# Nanobody substitutions against the ribonuclease P protein

The target is the protein component of ribonuclease P from Eubacteriales: MRSVPLKYNYEFSRVYKRGKFSTGRYLTVHCFRRPAGLKHNLTPIPADITRVGFCVNKKQLGAVGRNRARRLMRESYRLIEDGIPFGIDLIFTLRNLEEIPTFDEISKDMVSNLTRLGLLKNEV

The starting binder is a 115-residue nanobody (VHH): QLQLVESGGGLVQAGGSMRLSCAASRNIADATVGWHRQAPGKQRELVAKIGYRFNDYADSVKGRFTISRDNTKNTVYLQMNSLKVEDTAVYYCAAFVLDERESYWGQGTQVTVSS

Here is the predicted structure of the unmutated complex.
């Protein structure tokens, strides 16, 4: 995966507070286009990377179930990643449904949400 | 309207090599093409992809597997070397066509690695 993980709680909070979002049937997707010169611990964040987080808030799944759901989202993302612009912070959150969606359901919802956010475009 | 057909799977001894082919029904130079695999009882995972920006490999296959593309034949290959029993799975070819915002999947080909 070319994108790197979001790591720190304050970075997730910034995406939630300052970013845009789209909610589909299975996922909520938040995105934040980083301004130039944004830093972590006085070190500039490279402008040419995209950072990504995969979140599952479904307590009923337990730790193993949540890890499986995160992997499902991550593996779905890896195929479409080339279509995503650089310089973005992304968070994919699984909605709290009774059943975990299939790989195909997640992949389709992910593309739909990213399209609505304007993040799957050919550069003119 | 894009068809993907996998071939080249079968039975191989551990330590052996195998090459998978993914033939596309039309030009795929503008697509990201990947090989995914699913072992019994496991989740589907990306093994390798060849993109128009960058390529990627699963950590478990780095240095052993190589993805390549021949656009004159509309074909993507997965060369698998130093095969392990853990590589046993159904291997699926997938393509994401950005202009269409659409993913396409093949039917899969079985790879079985015996010890």
């Amino acid at each position: 995966m070319r994108s790197v993980p979001l790591k720190y709680n304050y970075e997730f909070s910034r995406v939630y507070k300052r970013g845009k979002f789209s909610t589909g049937r299975y996922l909520t997707v938040h995105c934040f286009r980083r301004p130039a010169g944004l830093k972590h611990n006085l070190t500039p964040i490279p402008a040419d990377i995209t950072r990504v987080g995969f979140c599952v808030n479904k307590k009923q799944l337990g730790a193993v179930g949540r890890n499986r759901a995160r992997r499902l989202m991550r593996e779905s993302y890896r195929l479409i990643e080339d279509g995503i612009p650089f310089g973005i912070d992304l968070i994919f959150t699984l909605r709290n449904l009774e059943e975990i969606p299939t790989f195909d359901e997640i992949s389709k919802d992910m593309v739909s949400n990213l399209t609505r956010l304007g993040l799957l475009k050919n550069e003119v | 309207q894009l068809q993907l057909v996998e071939s080249g799977g079968g039975l191989v001894q551990a330590g052996g090599s195998m090459r998978l082919s993914c033939a596309a029904s039309r030009n795929i130079a503008d697509a990201t093409v990947g090989w995914h695999r699913q072992a019994p009882g496991k989740q589907r995972e990306l093994v390798a992809k060849i993109g128009y920006r960058f390529n990627d490999y699963a950590d478990s296959v780095k240095g052993r597997f190589t993805i390549s593309r021949d656009n004159t034949k509309n074909t993507v290959y997965l060369q698998m070397n130093s095969l392990k029993v853990e590589d046993t799975a159904v291997y699926y070819c997938a393509a994401f066509v950005l202009d269409e915002r659409e993913s396409y999947w093949g039917q899969g080909t079985q790879v079985t690695v015996s010890s």

Numbering runs sequentially along each chain, with no antibody scheme. The site centres on a helical stretch of the target that carries charged R78, E81 and D82 beside hydrophobic L79 and I80. Another target helix supplies F103, V111 and T115, while loops add M1, R2, I84 to F86 and L120 to N122.

All structures and binding effects here come from computation, not measurement. Each round is compared with the template, the best design up to that point.

## CDR2 along the charged helix

Round 1 makes Y57N in the binder's CDR2, and predicted affinity is far lower. Y57 hydrogen-bonds to target R78 through its own backbone, which asparagine could also do, so that contact does not explain the drop. The variant has no reliable pose, and the starting design remains the template.

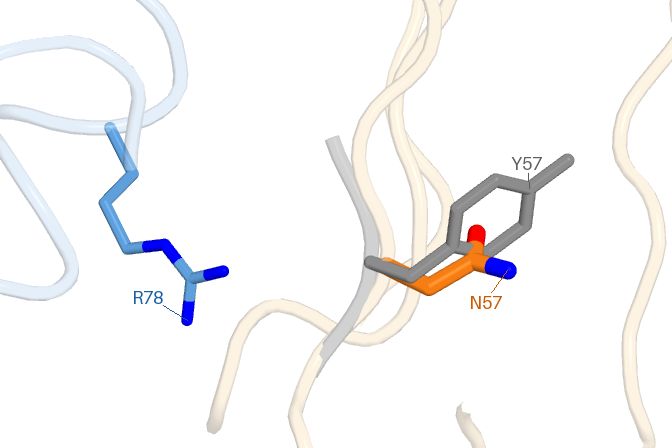
Y57N overlaid on the template's pose near target R78, with the old side chain gray, the new one orange and target residues blue. Throughout, dashed lines are the polar contacts of just the one model drawn; the text follows the consensus of the predictions, so the two can differ.

Next door, D56V ranks lower in round 2. Binder D56 forms a salt bridge with target R78 and a hydrogen bond to the backbone of target M1, although it also lies near the like-charged target E81. The valine variant cannot be placed with confidence, but a nonpolar side chain could make neither bond.

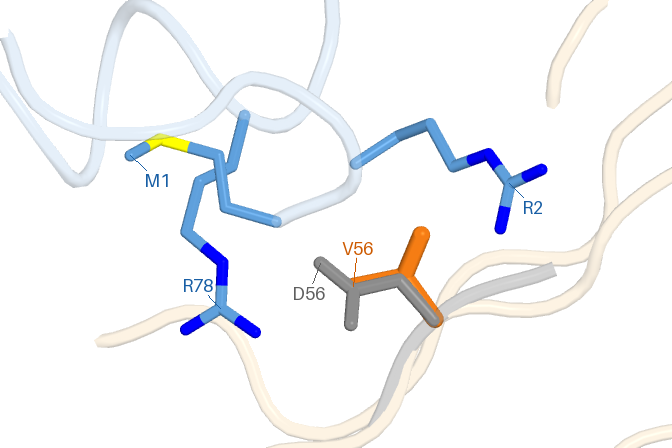
D56V on the template's pose, with target M1, R2 and R78.

Round 3 tries D56S, which comes out far behind in the prediction. Serine can hydrogen-bond, but it is shorter than aspartate and has no charge to pair with target R78. The pose is again uncertain, and polarity alone appears insufficient here.

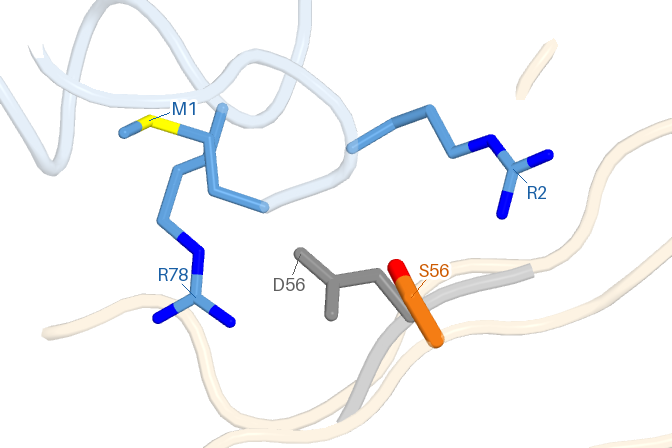
D56S overlaid beside target M1, R2 and R78.

With R53K in round 4, predicted affinity is essentially unchanged. Binder R53 hydrogen-bonds to the backbone of target I84 and rests against target F86. Lysine keeps the I84 bond and trades the F86 contact for packing and hydrogen bonds with target D82. Either long, basic side chain seems to suit this spot, and the template keeps arginine.

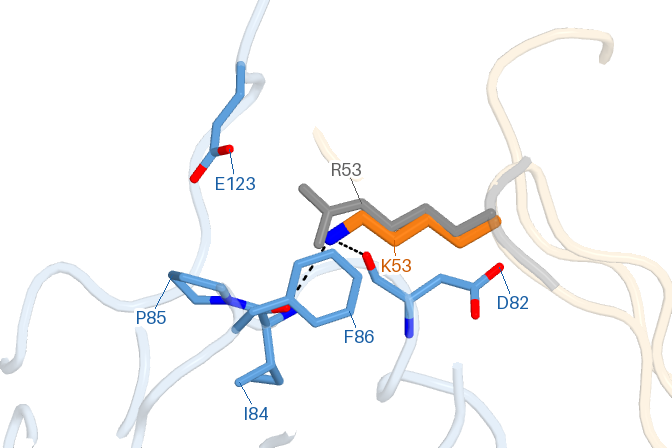
R53K among target D82, I84, P85 and F86.

Round 5 brings D56T, and the variant ranks far lower. There is no dependable pose to inspect, but threonine, like valine and serine, cannot form a salt bridge with target R78. Together, the three suggest that aspartate's charge and shape are worth more than any relief from repulsion by target E81.

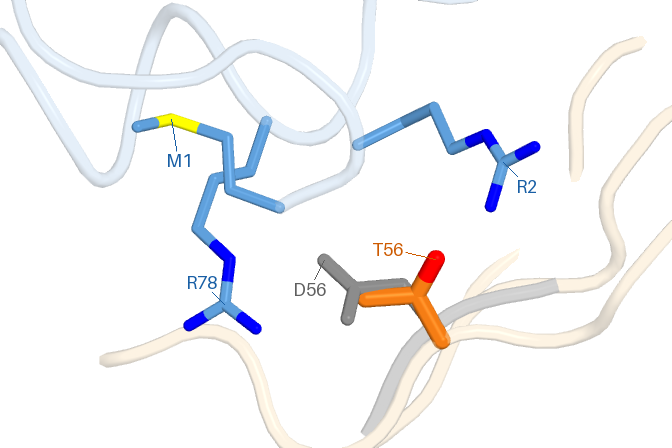
D56T laid onto the template's pose next to target M1, R2 and R78.

## Contacts near the target's two ends

In round 6, the CDR3 substitution R101S is predicted to impair binding. Binder R101 donates a hydrogen bond to the backbone of target L120, near the C-terminus. Serine is probably too short to reach it, though the variant's placement is too uncertain to confirm this.

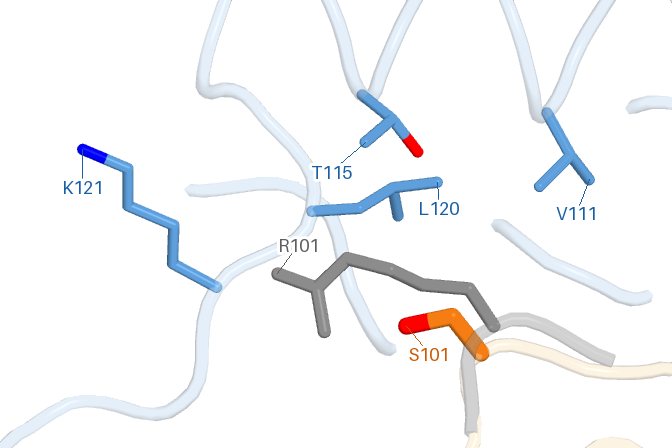
R101S overlaid near target V111, T115, L120 and K121.

F54L, in CDR2, falls far behind in the prediction for round 7. The ring of binder F54 lies against target R2, E81 and D82, where the N-terminus meets the central helix. Branched leucine may fit this polar surface less comfortably than a flat ring, but no trustworthy pose is available to show it.

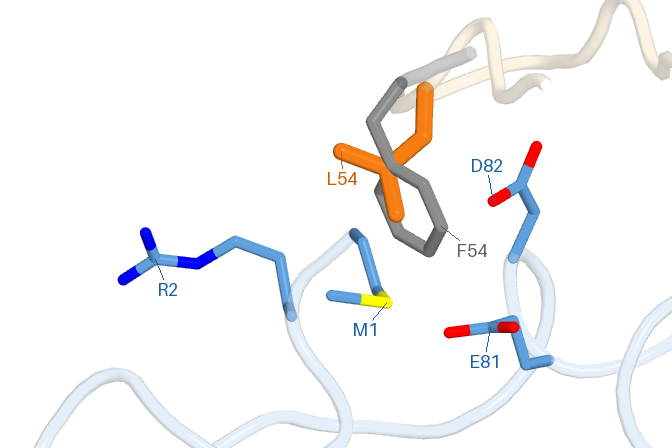
F54L with target M1, R2, E81 and D82.

Round 8 reverses a binder charge with R101E, and predicted affinity is much lower. Glutamate's carboxylate cannot donate the hydrogen bond that arginine gives to the backbone of target L120, and it would be a poor neighbour for a carbonyl oxygen. This is an inference from chemistry, since the variant does not dock convincingly.

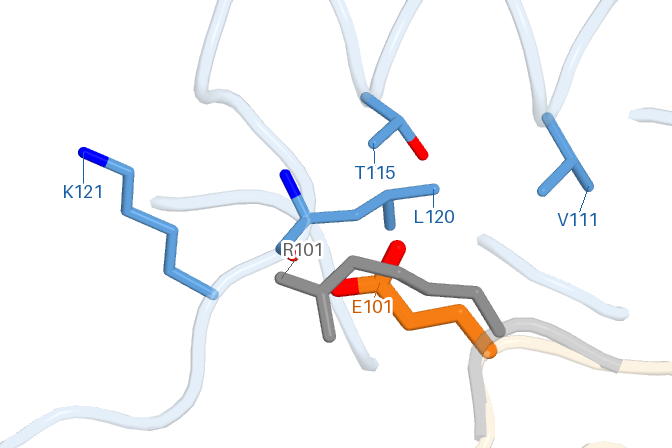
R101E on the template's pose, beside target V111, T115, L120 and K121.

## Small residues facing target L79 and D82

Round 9 puts T32M into CDR1, and it ranks far lower. Binder T32 hydrogen-bonds to target D82. Methionine removes the hydroxyl and adds a longer, nonpolar side chain next to an acid. Either change could be responsible, and the unresolved pose cannot separate them.

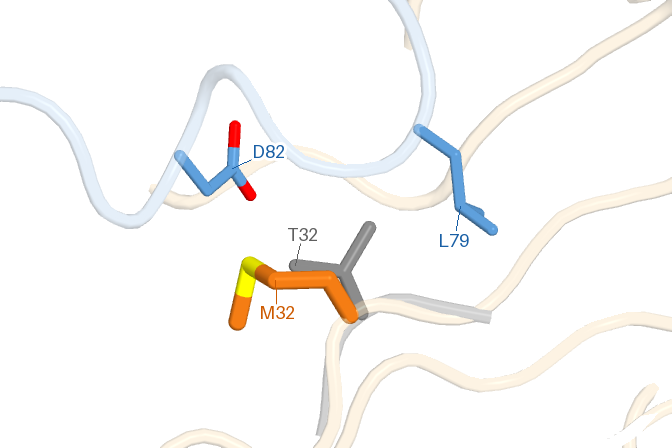
T32M overlaid near target L79 and D82.

Also in CDR1, G34M is predicted to impair binding severely in round 10. Binder G34 only grazes target L79. Methionine would ordinarily suit a leucine neighbour, yet no well-defined complex emerges, which suggests there is too little room for it.

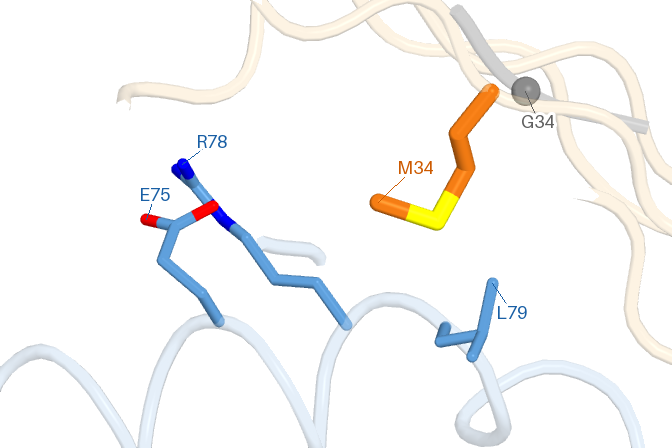
G34M with target E75, R78 and L79.

Round 11 makes G51Y in CDR2 and gives far lower predicted affinity. Binder G51 has only marginal contact with target D82, and the tyrosine variant has no reliable placement. A large ring could crowd the interface, or the loop may need glycine's backbone freedom. The template is still the starting design.

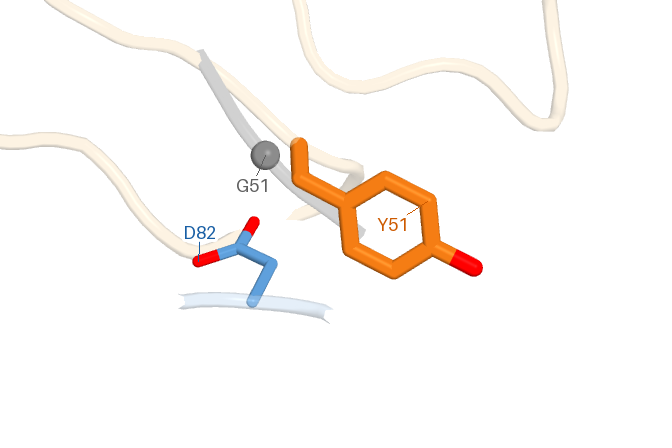
G51Y laid onto the template's pose beside target D82.

## The C-terminal loop and the acidic pair

In round 12, D99R in CDR3 comes out ahead in the prediction and becomes the template. Binder D99 hydrogen-bonds to target N122, whereas arginine merely brushes it. The backbone hydrogen bond from binder Y52 to target D82 also disappears, so the contacts do not account for the gain.

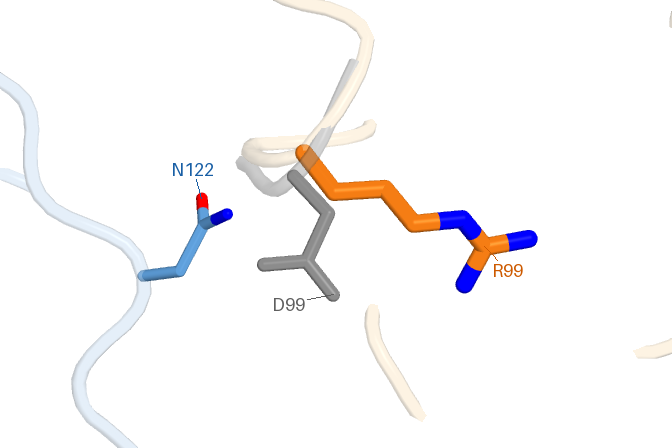
D99R next to target N122.

Round 13 adds K49G in CDR2, and the design ranks far below the new template. Binder K49 forms salt bridges with target E81 and D82 and hydrogen-bonds to the backbone of target R78. Glycine has no side chain to do any of this. Its pose is uncertain, but leaving the acidic pair without this positive partner is a likely cause.

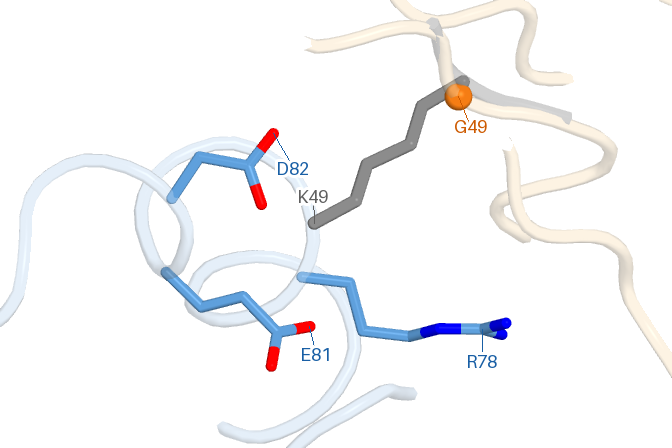
K49G overlaid among target R78, E81 and D82.

R99T follows in round 14, with much lower predicted affinity. Binder R99 hardly touches target N122, and the threonine variant cannot be positioned confidently. So small a contact does not explain so large a drop. An effect on loop shape or longer-range electrostatics is possible, and arginine stays.

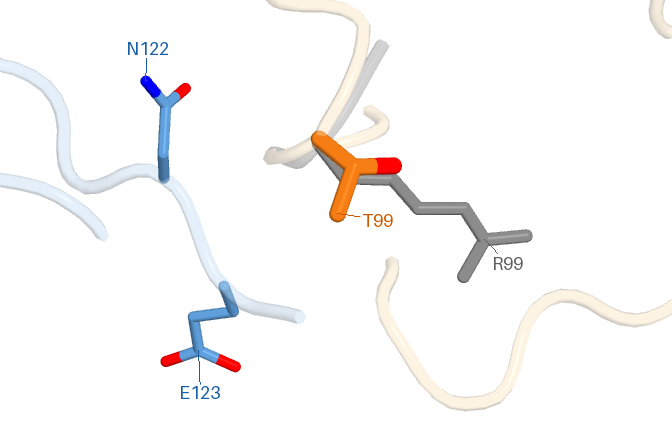
R99T with target N122 and E123.

Round 15 tests R101Y, which lands far behind in the prediction. In this template, binder R101 leans on target T115 as well as bonding to the backbone of target L120. Tyrosine yields no dependable pose, and its rigid ring may be unable to put a donor in the same place. With serine and glutamate also behind, the position seems to need a long, flexible, positively charged donor.

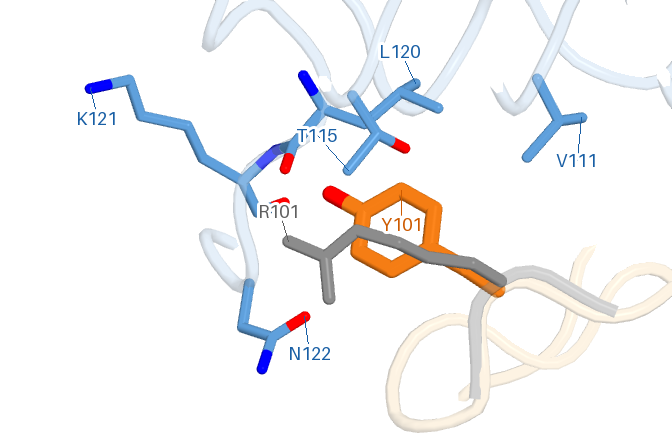
R101Y on the template's pose, near target V111, T115, L120 and N122.

## The N-terminal edge and the hydrophobic patch

In round 16, F54G in CDR2 is predicted to improve binding, and it joins D99R in the template. Before this substitution, binder F54 is only skimming target R2 and D82, and glycine keeps just a faint contact with R2. Elsewhere, the backbones of binder R53 and L46 gain hydrogen bonds to target R2 and R78 respectively. Binder E45 settles against target E75, while binder L98 loses its packing with target N122.

Removing the side chain may let neighbouring backbone fit the target more closely, which leucine would not allow. However, F54L is tested without D99R, so the two substitutions are not strictly comparable.

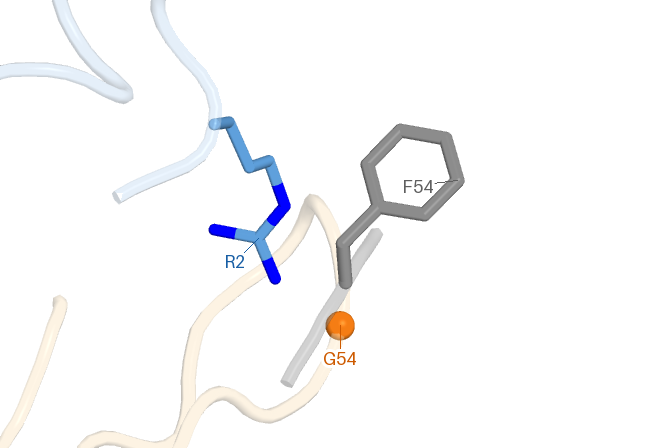
F54G beside target R2.

Round 17 makes S103I in CDR3, which ranks higher and is kept. Binder S103 scarcely reaches target L79 and I80, while isoleucine packs against both and extends to target S107 and V111. Covering this mostly hydrophobic patch between helices plausibly outweighs the contacts lost between binder A94 and target L79, and between binder R99 and target N122.

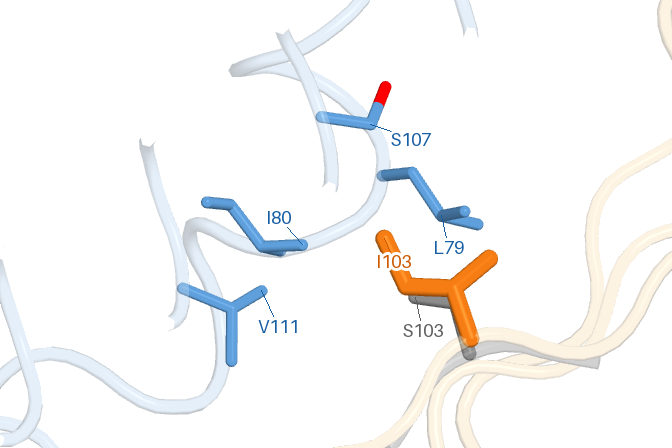
S103I with target L79, I80, S107 and V111.

## The whole interface

The best design overall is F54G/D99R/S103I, with far higher predicted affinity than the start and a confidently modelled interface.

Its sequence is: QLQLVESGGGLVQAGGSMRLSCAASRNIADATVGWHRQAPGKQRELVAKIGYRGNDYADSVKGRFTISRDNTKNTVYLQMNSLKVEDTAVYYCAAFVLREREIYWGQGTQVTVSS

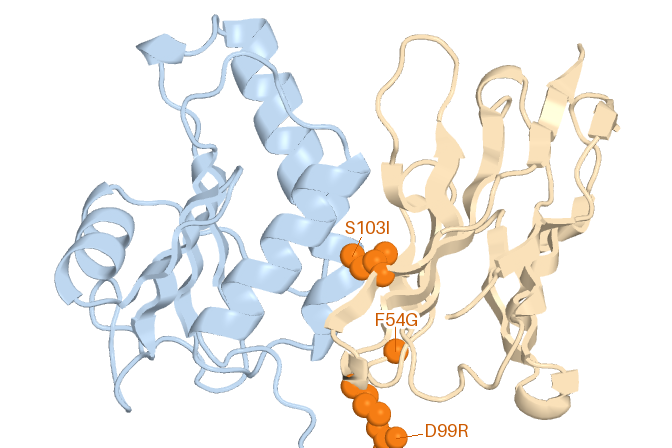
The final complex, with the target pale blue, the binder pale orange and side chains that differ from the start as orange spheres.

Along the target's charged helix and nearby loops, the predictions favor a polar CDR2. That means lysine at binder position 49 to pair with target E81 and D82, and arginine or lysine at 53 to reach the backbone of target I84. Aspartate is preferred at binder position 56, although in the final model it keeps its bond to target M1 without the salt bridge to R78.

Over target L79, I80 and V111, the predictions favor hydrophobic side chains, with binder I103 working beside F96 and H36. Binder R101 holds the backbone of target L120, and arginine is preferred at binder position 99 for reasons the contacts leave open. The binder's framework also contributes, with L46 against target R78 and with R44 and W105 against target F103, though no round tests these positions.

The predictions also favor keeping the binder small at T32, G34 and G51, using glycine at 54 in the R99 background, and retaining Y57. The substitutions to avoid are those that add bulk at the small positions or remove the charged, hydrogen-bonding side chains of binder K49, D56 and R101.